Side-chain replacements in a nanobody against Q9W197

The target is the protein with UniProt accession Q9W197: RLRLQDIPALTQDHCRMRDPAEVERIINEFVIGGPERMQIVSDFDYTITKQRTEDGGAVPSSFGIFNACQSLPENFKAETDKLYHKYRPIEIDPHMPIAEKVQYMIEWWTKSGELTSGFPFDQSEIDQIASKYTHALRDRTHEFFADLQRLGIPTLVFSAGLGNSVVSVLRQANVLHPNVKVVSNFLQFRDGLLDGFQQPMIHTFNKNETVLNETSEYYDLVHTRDHIIVMGDSIGDADMASGVPASSHIMKIGFLFDHVEANMKKYMDTFDIVLVDDQTMDVPRTLLSLIEKQHKLNLE

The starting binder is a nanobody, numbered sequentially like the target: EVQLVESGGGLVQPGGSLRLSCAASGFTISRSYLIGWVRRAPGKGEELVAYIYSDSGSTSYADSVKGRFTISADISKNTAYLQMNSLRVEDTAVYYCARGYPSHYYSWGFDYWGQGTLVTVSS

The predicted pose of the binder on its target:
């Protein structure tokens, strides 16, 4: 039986837990179950990518990569910025009921799809822009994904961003192994022209089992792998694995970067582990190592 | 109709070489697909030997074949290749070419498979 005090990565000052005993309990359940019961569900933007580079530069979102493409209409960025400024405050409003927010998110996505229609677009341009950011993934991401592949752990990258960018970055970074699945918003084409996004639309408030329950392969995965690590950088990410059986064990890891003091209580109430200004995969990697090594020792 | 057709299998002595080909039709091997080689030896399960994303050149290899096998692709011929050098008796297997599409959430791993080509390594 592992104790948190014997796991150096989890005793660091930037690693915060509301309930360390619960974290310890979940880790020991993961060890008992081993790699065969594990799955990963992770956001992409600012969860697998860094919030900032080592030199302090910005890391674009998956939509930011698309918006930097030069073949887009000259007014495209300005029009998408207008939509952002209209809808982003609604998305983050702490007082508006979620049911009302959902209607605005549908409106935002519909209008974004209309803007992203009716013109030719060379998808290779996404690859050209994305190639600049393969070094902007969290430190040791390559090792983390290699471990997941070696252990046969299904890994879902679940993103409300632009899947074309997500796939491009992950592929060019050599981490998009066959055990990794990307669920996101993808560009649709008709007769060589952009035609908005493929359905179903994924937004902040349906990025959960509601979207995933539409696939029988996901149901099969959930039934056989009930030990789940969820990784995200926003409060909404904590629900990506909601709706699993109550007997499931879920470890929720939150990356907190912006407005740390203002957001600390909310993140601590939401995530089991909150990593403050951590630009690495060291904690998730430590969990995988413990699951593999201690599970093997228990079988011996 | 999506099809993958393997060729280049055969009998070879230990230490020898073979080159397998995987001709794709019904889709373009490109940025959104990976092409993999999976082998099945008698009495053993499937082993993912190698895979490639053809337009970026990104590749991965099983530890059992690193340094001996090389996967490559020629987009203009819509064909992927597996160069197998320094062959060993334990490389004897049926080798399947397979396509993966990680962005479609009805597909975990590979969604289309070739018929397989037999590689026998014996003296």

Every structure and binding outcome here comes from computation rather than experiment.

1. Problem: Is the S56G, S60Y, S103V variant predicted to bind more strongly or more weakly than the starting nanobody? Solution: Neither; it fares equally poorly. These CDR2 and CDR3 replacements leave the binder without a reliable pose, so there are no contacts to interpret. The start remains the reference, meaning the best design so far, on which each variant is built.

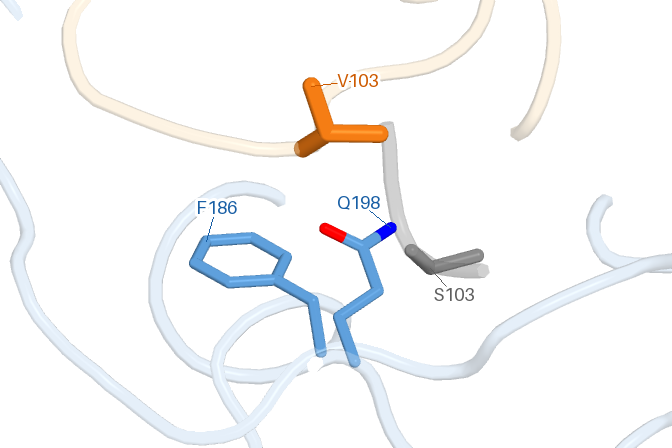
S103V near target F186 and Q198, with the old binder overlaid on the new pose (old side chain gray, new orange, target residues blue). Throughout, dashed lines are the polar contacts of just the one model drawn; a bond that most other predictions lack is treated as absent in the text.

2. Problem: Are D55S and S56G a good or bad idea for binding? Solution: Neither; the prediction stays just as poor. Removing a negative charge and adding flexibility in CDR2 yields no convincing placement, and the reference stands.

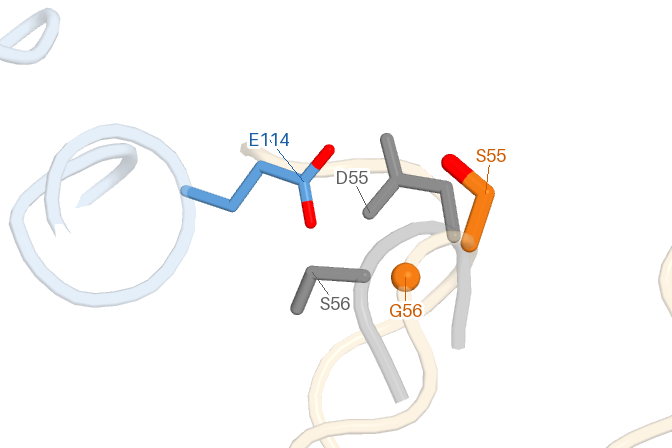
D55S and S56G near target E114, with the old binder overlaid on the new pose.

3. Problem: A budget covers only variants that improve binding. Does Y105W qualify? Solution: No; predicted binding is equally poor. A larger aromatic ring in CDR3 does not settle the binder on the target, so it is dropped.

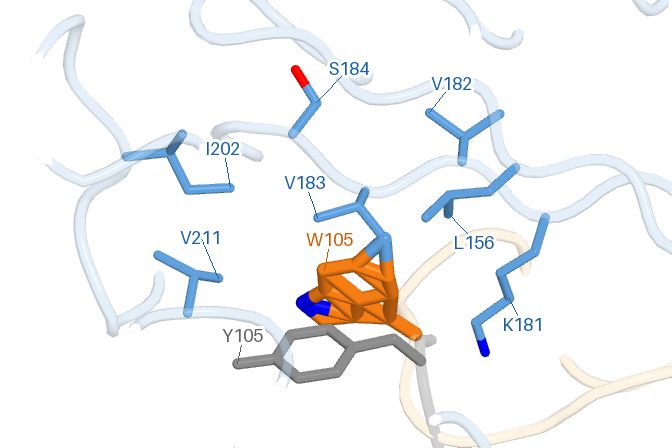
Y105W among target L156, K181, V182, V183, S184, I202 and V211.

4. Problem: What do S103M and Y106T do to the interaction? Solution: They are predicted to tighten it greatly. A credible pose appears, with binder M103 against target V167 and F186, and binder T106 against target T215. Methionine suits those nonpolar partners, and threonine may fit where tyrosine is too bulky, but neither CDR3 replacement can be credited separately. Both enter the reference.

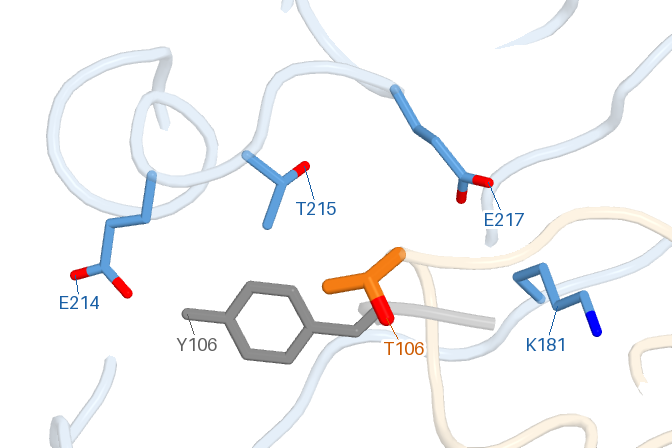
Y106T near target K181, E214, T215 and E217.

5. Problem: After S60W, M103V and T106K, how well does the nanobody bind? Solution: Better than before, by prediction. In CDR2, S60 only grazes target H177, whereas W60 rests on target Q149. The shorter V103 keeps target F186 but loses V167. Binder K106 gives up packing on target T215 and merely brushes E217 and L221. The tryptophan's added surface may outweigh these losses, though no replacement is isolated. All three carry forward.

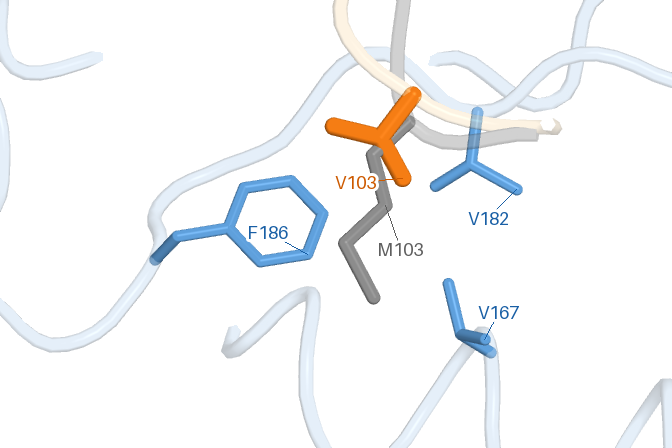
M103V beside target V167, V182 and F186.

6. Problem: After R31S, L34Y and S58N, does the nanobody bind more or less avidly? Solution: Apparently neither; modelled binding is about the same. In CDR1, position 31 still lacks a steady partner, while Y34 keeps leucine's contact with target P178 and adds a hydrogen bond to K181. Binder N58 turns glancing contacts into packing on target R171 and a hydrogen bond to N174. Elsewhere, binder H104 gains target K181 and Y218, and binder W108 trades target L221 for a bond to the N179 backbone. These additions bring no net benefit, and the reference stands.

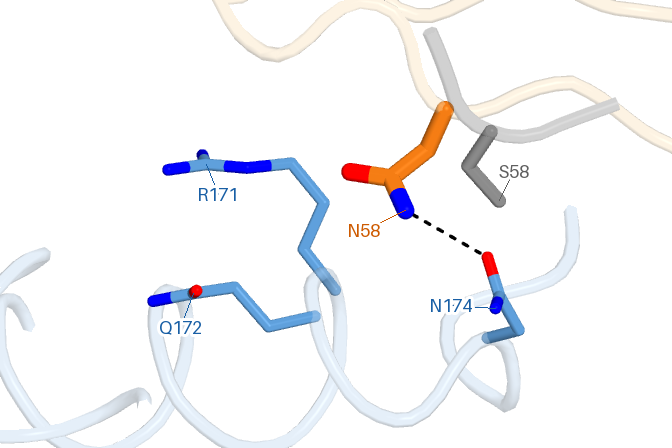
S58N beside target R171, Q172 and N174.

7. Problem: Is the G109D variant a stronger or weaker binder than the reference? Solution: A far weaker one, as computed. The backbone of G109 in CDR3 hydrogen-bonds to target K181 and to the backbone of target P178. With aspartate, no dependable pose remains. This close approach probably needs glycine's small size or conformational freedom, and G109 stays.

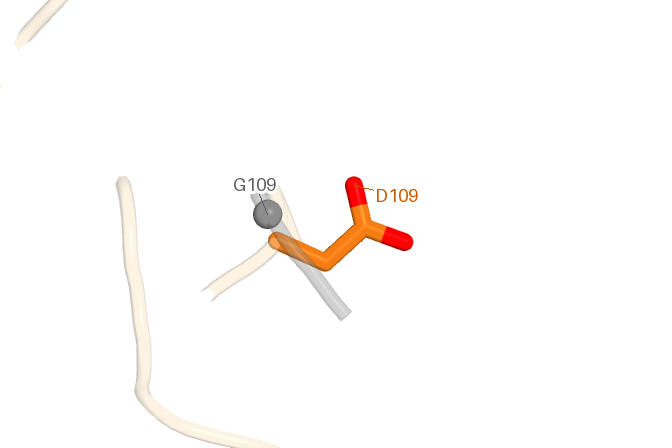
G109D, with the old binder overlaid on the new pose and no target residue close enough to draw.

8. Problem: Is combining R31P, L34Y and Y105W a good or bad idea? Solution: Neither, really; predicted binding holds steady. Binder P31, like the arginine, finds no lasting partner, and Y34 adds a hydrogen bond to the backbone of target P178. Where binder Y105 skims target V183, E217 and Y218, W105 lies against V183, L212, T215 and Y218. Binder S56 and W60 gain hydrogen bonds to target R171 and Q149, respectively, but binder D55 approaches target D127. Repulsion between these aspartates might offset the gains. Nothing is kept.

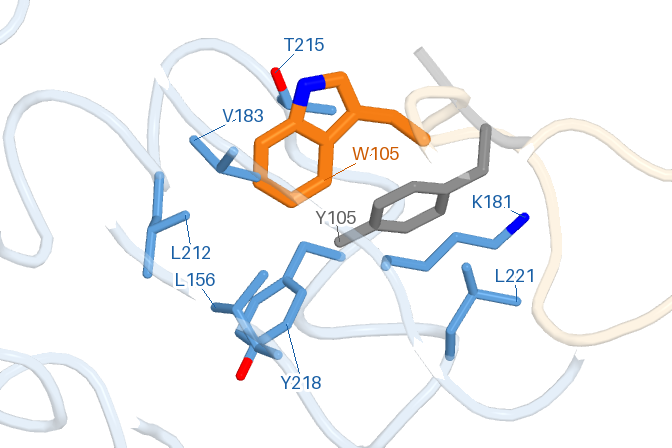
Y105W among target L156, K181, V183, L212, T215, Y218 and L221.

9. Problem: If only improved binders are worth making, does Y101S qualify? Solution: It does; predicted binding rises sharply. This CDR3 position hydrogen-bonds through its backbone to target K181 both before and after, so the contacts do not explain the gain. Perhaps the smaller side chain relieves crowding in the loop. S101 joins the reference.

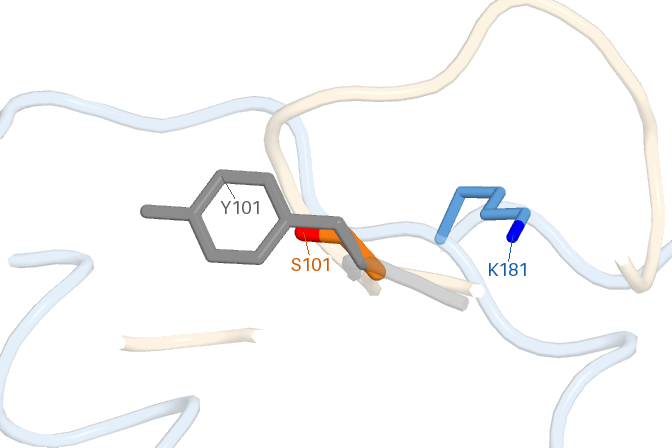
Y101S beside target K181.

10. Problem: What does Y53E do to the interaction? Solution: It is predicted to loosen it severely. Y53 in CDR2 lies against target R171 and L176 and hydrogen-bonds to the L176 backbone. With glutamate, the pose becomes unreliable. Although its charge could complement arginine, glutamate lacks both the broad ring and the hydroxyl donor, which likely explains the loss. Y53 stays.

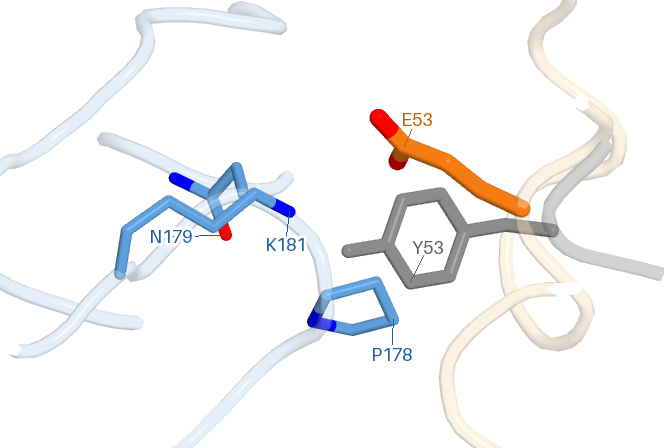
Y53E near target P178, N179 and K181, with the old binder overlaid on the new pose.

11. Problem: How well does the nanobody bind after L34Y alone? Solution: About as well as before, by prediction. Either side chain rests on target P178. Binder S58 gains hydrogen bonds to target N174 and the R171 backbone, as does binder W60 to target Q149. However, binder L48, Y105 and G109 lose contacts with target P178, L221 and K181, respectively. The changes may cancel, and L34 remains.

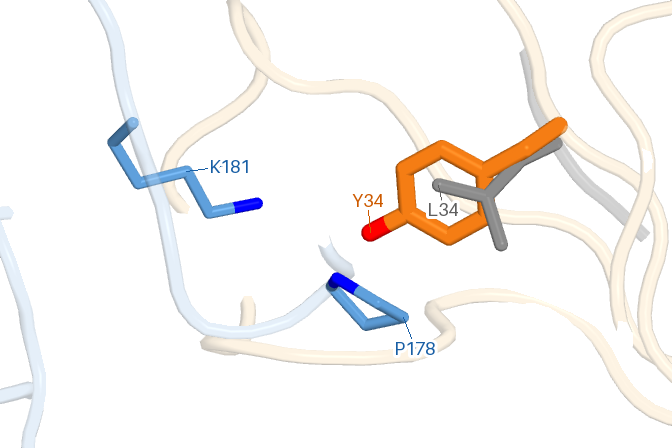
L34Y beside target P178 and K181.

12. Problem: With Y105W alone, does the current reference bind more or less avidly? Solution: Apparently neither; computed binding looks unchanged. Tryptophan retains target K181 and exchanges L221 for V182, V183 and T215. Binder S58 again bonds to target N174 and the R171 backbone, and binder W60 meets target Q149. Wider contact alone seems insufficient, and the variant is set aside.

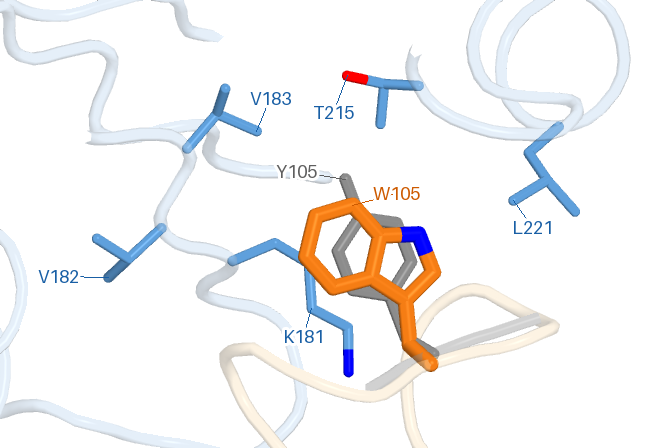
Y105W among target K181, V182, V183, T215 and L221.

13. Problem: Is the S58N, Y105W variant a stronger or weaker binder than the reference? Solution: A slightly stronger one, as modelled. Binder S58 only brushes target R171 and N174, whereas the longer asparagine lies against R171 and hydrogen-bonds to N174. Binder W105 keeps target K181 and L221, adds T215 and S216, and bonds to S216 through its own backbone. Since Y105W alone is neutral, asparagine appears to contribute, but variant 6 suggests that its benefit depends on context. Both replacements enter the reference.

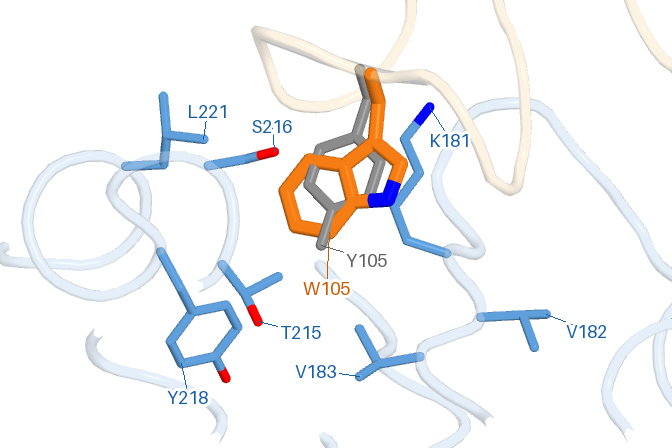
Y105W among target K181, V182, V183, T215, S216, Y218 and L221.

14. Problem: Is D55S a good or bad idea for binding? Solution: Neither; expected affinity holds steady. Neither residue at this CDR2 position touches the target consistently, so its charge probably matters little here. The binder's R31 backbone gains a bond to target R171 as binder S56 loses its hold there. Binder W105 gains target Y218, while binder W108 loses target L156. D55 stays.

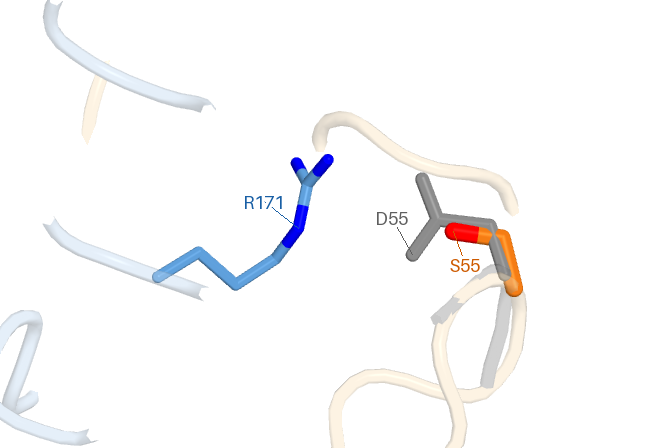
D55S near target R171.

15. Problem: Does R31S with L34Y merit a budget reserved for improvements? Solution: No; predicted binding is flat. Binder S31 grazes target R171, where arginine has no stable contact, and binder Y34 adds hydrogen bonds to target K181 and the P178 backbone. Binder W60 and W105 gain contacts with target Q149 and Y218, but binder S56 and W108 lose packing on target R171 and L156. New hydrogen bonds may do little more than replace those with water. The reference stands.

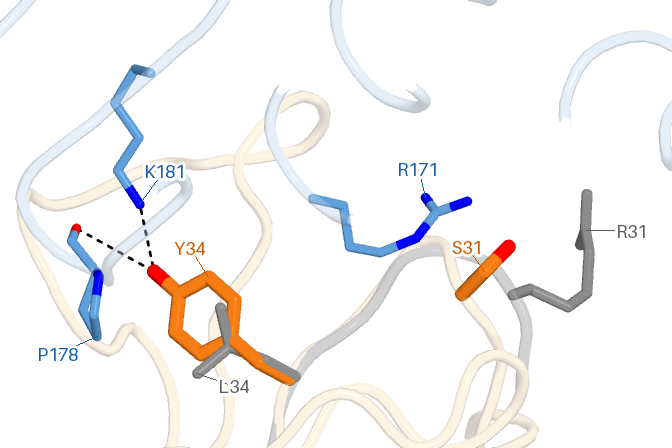
L34Y and R31S near target R171, P178 and K181.

16. Problem: What do R31P and S32N do to the interaction? Solution: Nothing notable is predicted. These CDR1 positions go from no lasting contact to brushing target R171 and V167, respectively, and seem peripheral. Binder N58 switches its hydrogen bond from target N174 to R171, and binder W60 gains target H177, while binder L34 and W105 lose packing on target P178 and S216. Neither replacement is kept.

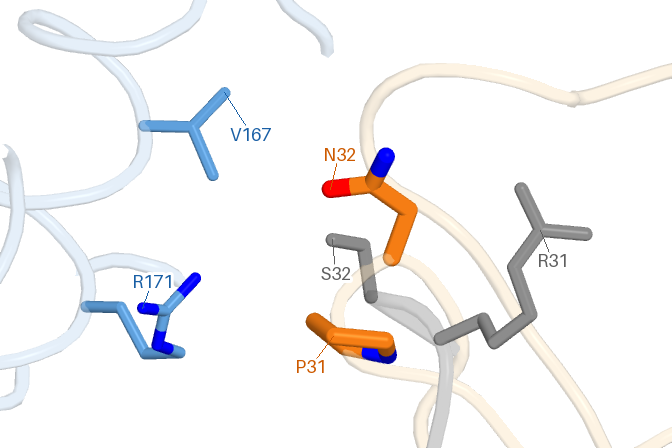
R31P and S32N near target V167 and R171.

17. Problem: After K106I, how well does the nanobody bind? Solution: It is expected to bind about as well as before. Both side chains at this CDR3 position only skim target L221, so isoleucine probably buries little nonpolar surface. Binder R31 gains a hydrogen bond to target Q123, while binder N58 loses its bond to target N174 and binder W105 its packing on target S216. K106 stays.

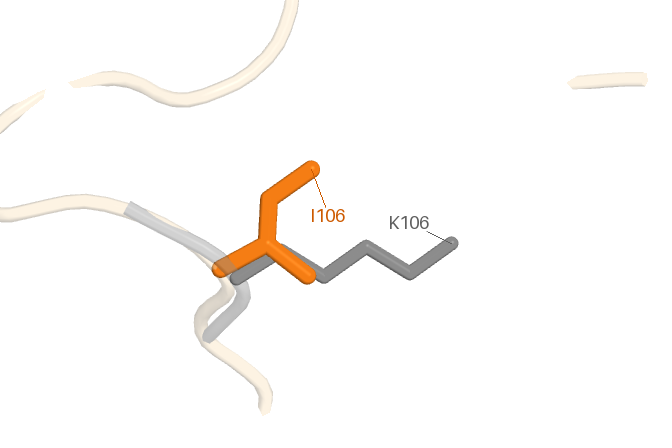
K106I, with no target residue close enough to draw.

The best design overall is variant 13, which carries S58N, S60W, Y101S, S103V, Y105W and Y106K. It has a confidently modelled interface and is predicted to bind far better than the start.

Its sequence is: EVQLVESGGGLVQPGGSLRLSCAASGFTISRSYLIGWVRRAPGKGEELVAYIYSDSGNTWYADSVKGRFTISADISKNTAYLQMNSLRVEDTAVYYCARGSPVHWKSWGFDYWGQGTLVTVSS

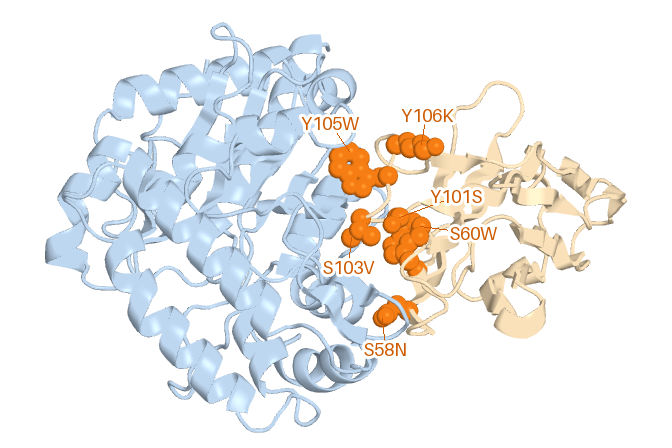
The final complex, with the target pale blue, the binder pale orange and side chains that differ from the start as orange spheres.

The predictions favor a binder that covers the target's loop and strand from L176 to V182. In CDR3, the backbones of S101 and G109 hydrogen-bond to target K181, and that of P102 to the target V182 backbone. Nonpolar side chains surround these bonds: binder V103 meets target F186, binder W105 spans target K181, T215, S216 and L221, and binder W108 covers a broad patch including target P154, L156, Y218 and V222. Binder L34, L48, Y51 and F110 gather around target P178. In CDR2, Y51 and Y53 combine aromatic packing with hydrogen bonds to target H177 and L176, while polar S56 and N58 engage target R171 and N174.

Within the binder, the predictions most clearly favor serine over tyrosine at 101 and keeping G109 and Y53, where the acidic replacements tried should be avoided. They offer little reward for the changes tried at 31, 32, 34 and 55, for isoleucine over lysine at 106, or for extra contacts as an end in themselves.